Minibinder variants against large ribosomal subunit protein bL12

Target, large ribosomal subunit protein bL12: MAKITSKDIIESLKEMTMLEIKDLIEAIEKEFGVSAAAPVAVAGPAAAGPANAAPSEVTVVLTSAGASKVNVIKVVREITGLGLMEAKALVDNAPSPIKEGVKMEDAEAMKKQFTDAGATVEFK

Starting binder: SEELRRSEENLLRQWERIDRLEQILRRLIAEGDEENREMIRIIRIILAILRARARRDARRYMELKRQQ

The predicted pose of the binder on its target:
Amino acid sequence: MAKITSKDIIESLKEMTMLEIKDLIEAIEKEFGVSAAAPVAVAGPAAAGPANAAPSEVTVVLTSAGASKVNVIKVVREITGLGLMEAKALVDNAPSPIKEGVKMEDAEAMKKQFTDAGATVEFK
Amino acid sequence: SEELRRSEENLLRQWERIDRLEQILRRLIAEGDEENREMIRIIRIILAILRARARRDARRYMELKRQQ
């Protein structure tokens, strides 16, 4: 049986519809027992942190998007109100400042939202 | 508009597919098994095509948004 070349694979993939590509990805996931389920959008309660006597304003900085950029993009849009492409740019270019002048209480809530989406943030 | 909303939803779905496949690729590379070499190569080809399609559709989205 003749082996399929890389060129043949590329030409076949160029002709495939997005539905066919979706089915291929699912087959690969099943074959290797890997599923990258999209994390559930998290609307968790604000975490109770230690009280700060004089909370300063901080900048929430996205340091890493983690494995699931799409979920982090959604969190950025929710927090900032930015358009789709603007939020994607912040996530792709991490470390990125997400929001400045945030009270520590709100910054902790944002940190939880990002952490639940698989990201890491810092306060500056 | 409905056309802009559909374009946005399409981009999100494409980026999600890319994320899923990137995770599979990272796992296969970390395992380091020789028998995965051809699958890793195939996945990289698929990712290149998906990324090219996503860039094309992002330009279309930006054009639609500019017309708003």

Every structure and binding outcome described here is a computational prediction rather than a measurement.

After A58L, the binder is predicted to hold the target far more loosely than the starting design, which remains the current lead. Ala58, in the binder's second helix, rests against the target's Met85. With leucine there, no reliable binding arrangement emerges, which suggests that the spot has little room for a bulky, branched side chain.

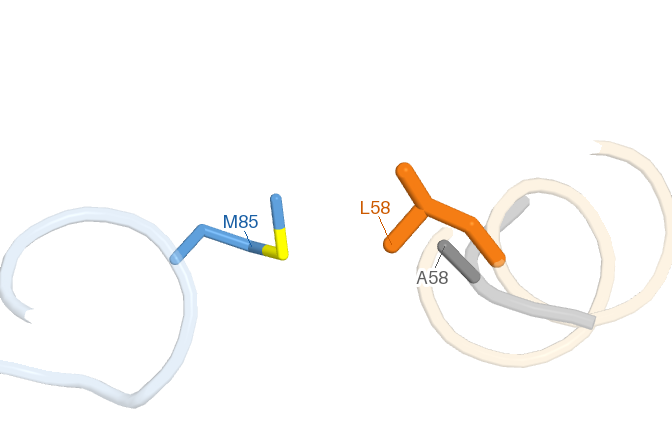
A58L beside the target's Met85, with the old side chain gray, the new one orange and target residues blue. Here and below, any dashes link polar atoms that lie close in one sampled model; the text goes by what most predictions agree on, which may be fewer bonds.

Predicted affinity after L21M and I46Y stands about level with that of the current lead. Leu21 in the binder's first helix lies against the target's Ile25, and Ile46 in the second against its Leu13 and Leu24. Neither replacement keeps a steady contact, the binder shifts, and its Gln14, Ile24 and Met39 also lose some packing. These losses do not explain the even outcome, and the edits are not kept.

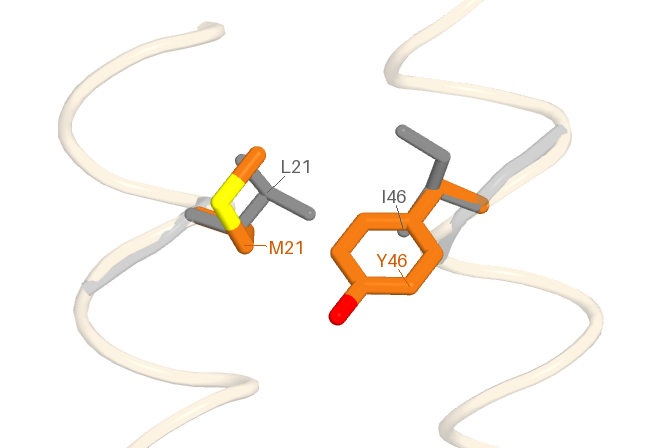
I46Y and L21M, with the old binder laid onto the new pose and no target residue near enough to draw.

Modeled binding after Q23Y is tentatively unchanged. Gln23, in the binder's first helix, touches the target's Ala67 and hydrogen bonds to its backbone. Tyrosine lies against the target's Ser35 and Ala36 instead, while the binder's Ala58 loses touch with Met85. The ring's packing may roughly offset what is lost. The current lead stays.

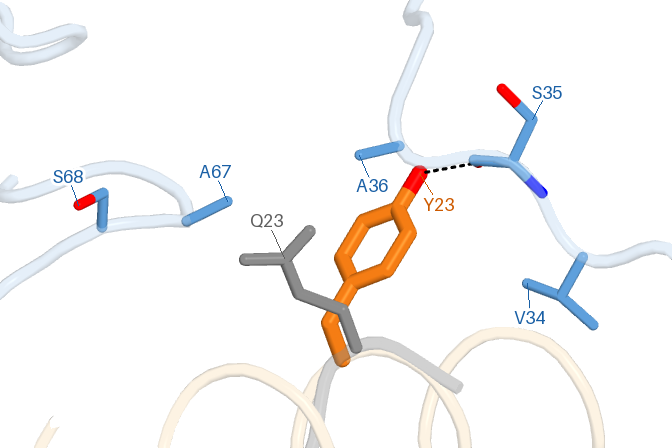
Q23Y with the target's Val34, Ser35, Ala36, Ala67 and Ser68.

Checked in silico, the variant with R20Q, Q23L and I42K looks like a wash and is set aside. In the binder's first helix, Gln20 still touches the target's Ala36 but lacks the charge for arginine's salt bridge to Glu29. Leu23 trades the hydrogen bond to Ala67 for packing against both Ala36 and Ala67. In the second helix, Ile42 only grazes the target's Ile9, and lysine finds no steady partner. New packing by the binder's Arg17 and Ile49 may help compensate.

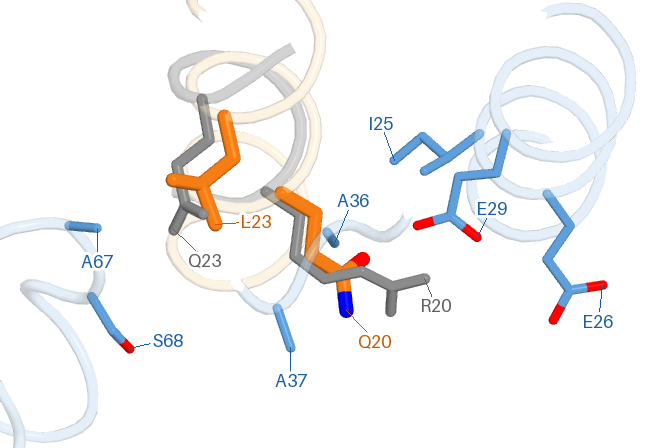
Q23L and R20Q among target residues including Glu29, Ala36 and Ala67.

When E8Y, W15L and I45Q are modeled together, the complex is strongly destabilized, with no dependable pose. In the current lead, the binder's Glu8 forms a salt bridge with the target's Arg77, Trp15 spreads across its Ile73, Leu84, Met85 and Lys88, and Ile45 meets its Ile10. The variant removes a charge, shrinks a broad aromatic surface and makes a hydrophobic contact polar. Any of these could be responsible, and none is kept.

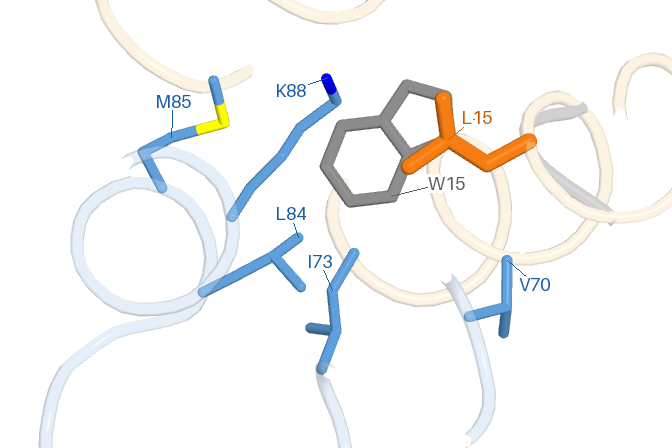
W15L, laid onto the earlier design's pose, with the target's Val70, Ile73, Leu84, Met85 and Lys88.

After R26A, M39F and M62R, the binder is expected to grip the target more loosely than the current lead does. Binder position 26 has no steady contact before or after. In the second helix, Met39 reaches the target's Ile28 and Phe32, whereas the stiffer phenylalanine reaches only Phe32. Charged Arg62 just brushes the target's Met85, against which Met62 packs. Poorer hydrophobic packing is a plausible cause, despite small gains near the target's Lys69 and Val70. The edits are dropped.

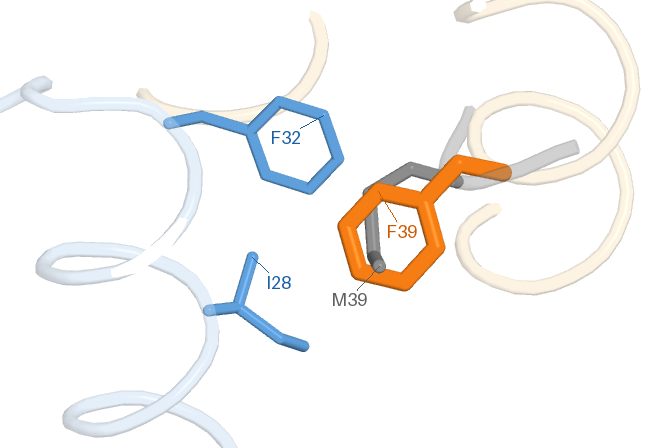
M39F with the target's Ile28 and Phe32.

Computed affinity after W15F, R20H and R27S, all in the binder's first helix, falls below that of the current lead. Phe15 retains the target's Leu84, Met85 and Lys88, but the smaller ring misses Ile73. His20 replaces the salt bridge to the target's Glu29 with a hydrogen bond and adds contact with Ile25. Short Ser27 loses arginine's packing against the target's Val34. Reduced coverage may account for the decline, though no edit can be singled out. The current lead stays.

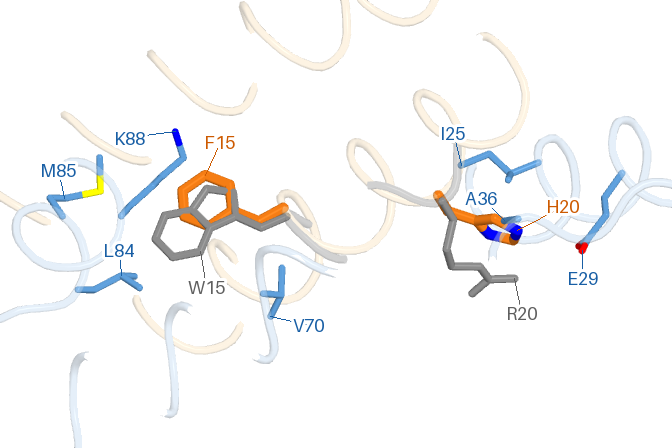
W15F and R20H among target residues including Glu29, Leu84, Met85 and Lys88.

Predicted binding after D19N, L21F and R26H is tentatively the same as the current lead's. The binder's Asp19 hydrogen bonds to the target backbone at Lys69 and Val70, and Asn19 bonds to that of Ala67 instead. Phe21 adds the target's Ile28 to the existing Ile25 contact, and His26 finds no steady partner. Lost contacts at the binder's Ile24, Ile46 and Arg53 may cancel the extra packing. These edits are not carried forward.

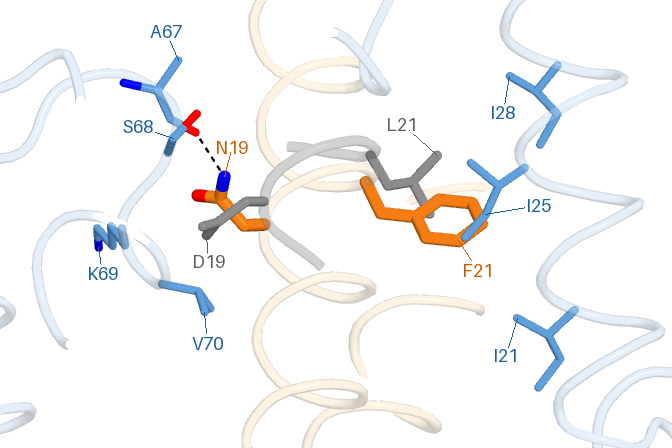
D19N and L21F among target residues including Ile25, Ile28, Ala67, Lys69 and Val70.

In silico, R20I with I45Y looks like neither an upgrade nor a downgrade, so the current lead stays. The binder's Ile20 touches the target's Glu29 and Ala36 but cannot form a salt bridge. Tyr45 keeps the contact with the target's Ile10 and extends to Ser6, while the binder's Arg53 loses backbone hydrogen bonds to Leu13 and Lys14. As with R20Q, the Glu29 salt bridge appears dispensable, at least alongside other edits.

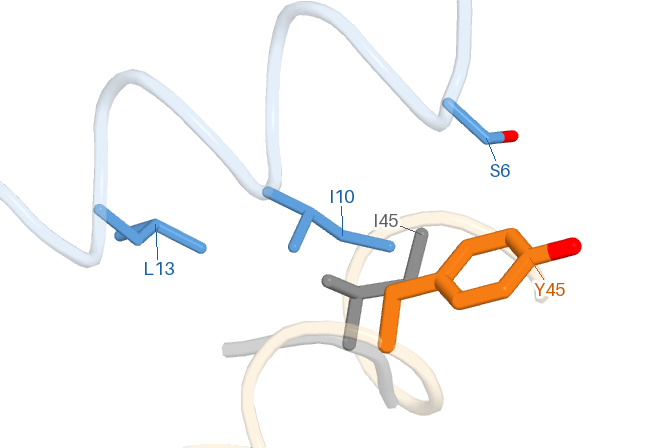
I45Y with the target's Ser6, Ile10 and Leu13.

When I24V is modeled, the complex is essentially unaffected. Ile24, in the binder's first helix, lies against the target's Glu29 and Val34. Valine, one carbon smaller, keeps only Val34, and the binder's Ile46 and Arg53 also lose some contact. The packing against Glu29 seems to contribute little. The edit is not kept.

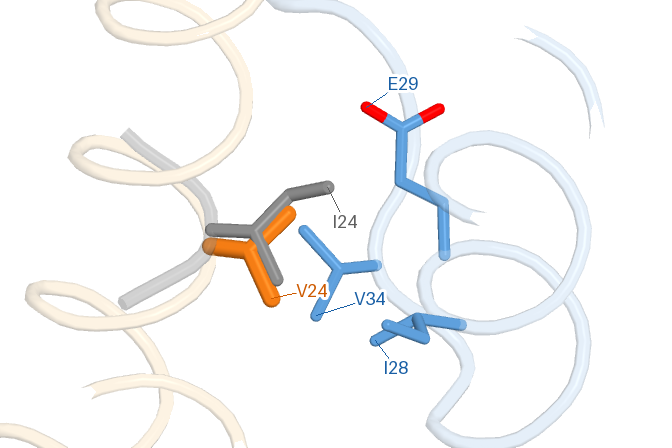
I24V with the target's Ile28, Glu29 and Val34.

After L12A, Q23E and R26K, the binder is predicted to hold on far more weakly than the current lead, and no convincing pose emerges. In the first helix, alanine removes most of the side chain with which Leu12 covers the target's Leu84. Glu23 is negatively charged and cannot donate glutamine's hydrogen bond to the target's Ala67. Since position 23 tolerates tyrosine and leucine, and position 26 makes no steady contact, the truncation is a likely suspect, although the new charge may also matter. All three edits are dropped.

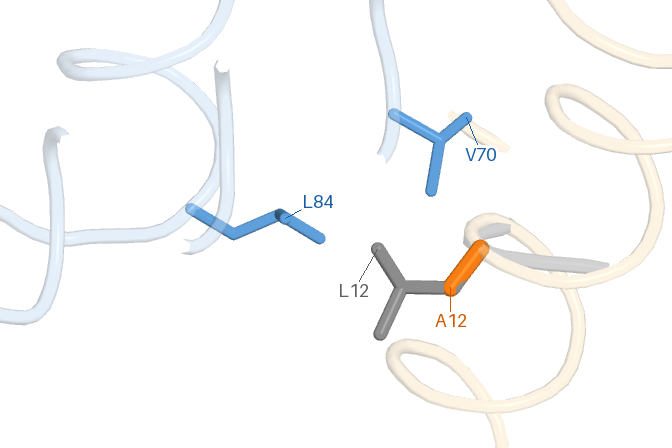
L12A, laid onto the earlier design's pose, with the target's Val70 and Leu84.

Predicted affinity after L12Y stands above that of the current lead. The binder's Leu12 touches only the target's Leu84. Tyrosine keeps that contact, reaches Val70 and Lys74, and hydrogen bonds to Arg77. A ring tipped with a hydroxyl appears well suited to this hydrophobic patch with a basic rim. As the only edit, L12Y accounts for the gain, and this variant becomes the current lead.

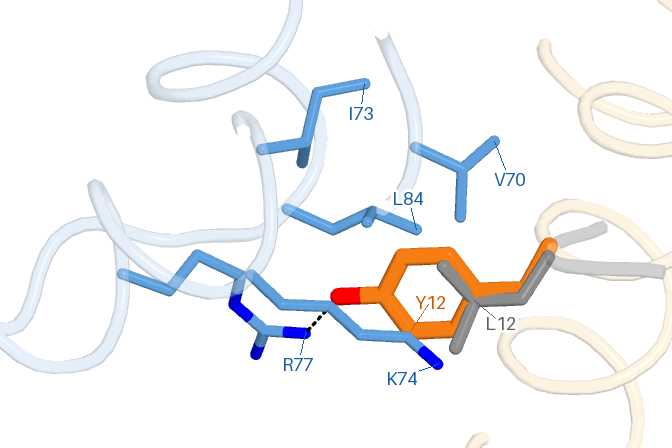
L12Y with the target's Val70, Ile73, Lys74, Arg77 and Leu84.

Modeled binding after W15H, I49Y and R53Y is sharply reduced, with no trustworthy placement of the binder. Histidine is smaller and more polar than Trp15, which covers the target's patch around Leu84. In the second helix, Tyr49 adds bulk where isoleucine meets the target's Ile10 and Leu13. Tyr53 is unlikely to reproduce arginine's hydrogen bonds to the target backbone at Leu13, Lys14 and Met16. The effects cannot be separated, and the current lead stays.

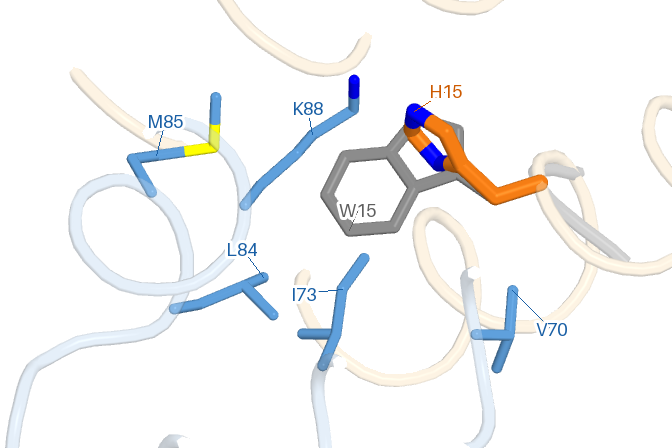
W15H, laid onto the earlier design's pose, with the target's Val70, Ile73, Leu84, Met85 and Lys88.

Checked in silico, R27F with A58R looks like a downgrade and is discarded. The binder's Phe27 packs against the target's Val34, which Arg27 only skims in the current lead. Arg58 still meets the target's Met85, but the binder's Met62 loses that contact and its Ile45 loses Ile10. Together with A58L, this suggests that larger side chains crowd position 58, though R27F may also contribute.

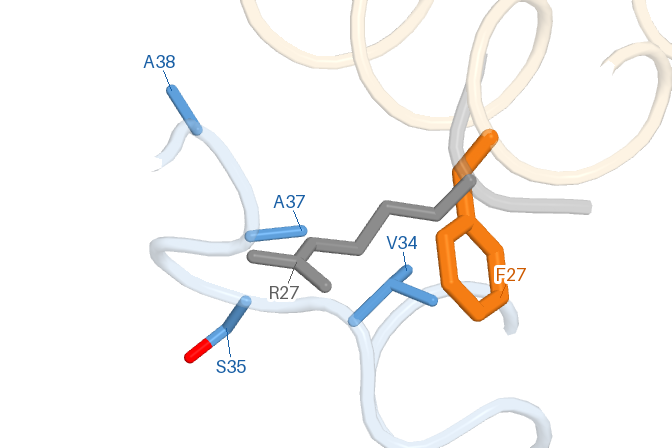
R27F with the target's Val34, Ser35, Ala37 and Ala38.

When R17N, D19N and Q23N are modeled in the binder's first helix, the complex is stabilized, and all three edits enter the current lead. Arg17 lies along the target's Met18, Lys22 and Ile25, while Asn17 keeps only Ile25. Asn19 retains the backbone hydrogen bond to the target's Lys69 and packs against that residue, but loses the bond to Val70. Asn23 preserves glutamine's contacts with the target's Ala67. Removing a positive charge near Lys22 may help, as may a new bond from the binder's Arg41 to the target's Ile4 backbone. The contacts give no clear explanation, and D19N also appears in an earlier variant with no predicted gain.

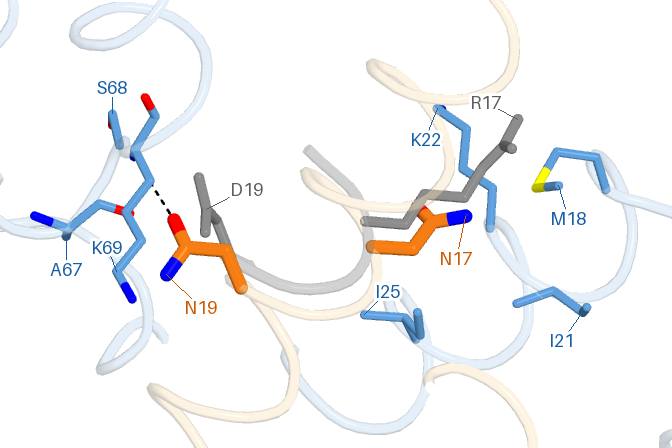
D19N and R17N among target residues including Met18, Lys22, Ile25 and Lys69.

After I46M and I49V in the second helix, the binder is predicted to hold the target more tightly than the current lead does, and both edits are kept. Ile46 touches only the target's Leu13 in that lead, whereas flexible, unbranched Met46 also reaches Leu24 and Ile28. The smaller Val49 retains the target's Ile10 and Leu13. The binder's Leu21 and Ile45 regain their contacts with Ile25 and Ile10, respectively. The pair probably lets the hydrophobic surfaces settle together, though neither edit is tested alone.

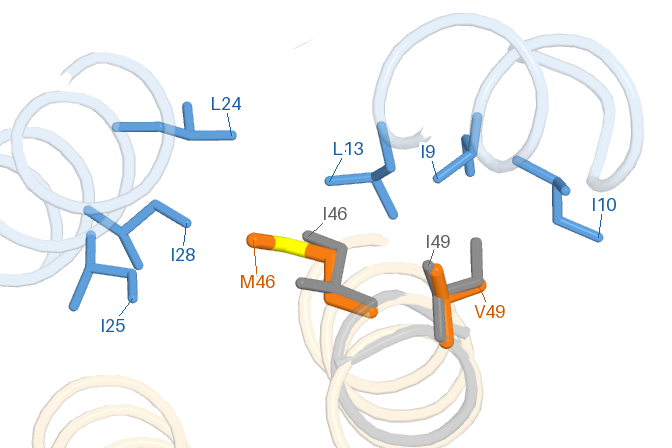
I46M and I49V with the target's Ile9, Ile10, Leu13, Leu24, Ile25 and Ile28.

The best design overall carries L12Y, R17N, D19N, Q23N, I46M and I49V. It is predicted to bind far better than the starting design, with a confidently modeled interface.

Final binder: SEELRRSEENLYRQWENINRLENILRRLIAEGDEENREMIRIIRIMLAVLRARARRDARRYMELKRQQ

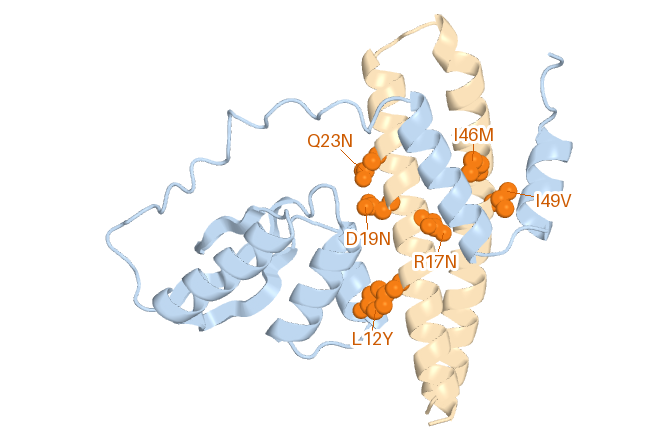
The whole final complex, with the target pale blue, the binder pale orange and side chains that differ from the start as orange spheres.

The predictions favor a binder that covers two hydrophobic regions of bL12. Around the target's Val70, Ile73, Leu84 and Met85, they favor large aromatics: tyrosine at binder position 12, which also hydrogen bonds to Arg77, and tryptophan at 15. Binder Glu8 pairs with Arg77, while a small Ala58, Tyr61 and Met62 lie against Met85. Along the target's Ile9, Ile10, Leu13, Leu24 and Ile28, they favor aliphatic side chains, with Ile45, a flexible Met46 and a compact Val49, flanked by Arg41 and Arg53 bonding to the target backbone.

Neutral amides at binder positions 17, 19 and 23 are favored as a set. Positions 20, 21, 23 and 24 appear to tolerate some variation, and 26 makes no steady contact. The predictions argue against enlarging position 58 or shrinking 12 or 15, and more tentatively against putting polar residues at 45 or 62. Apart from A58L, these cautions come from variants with several edits, so each position's share remains uncertain.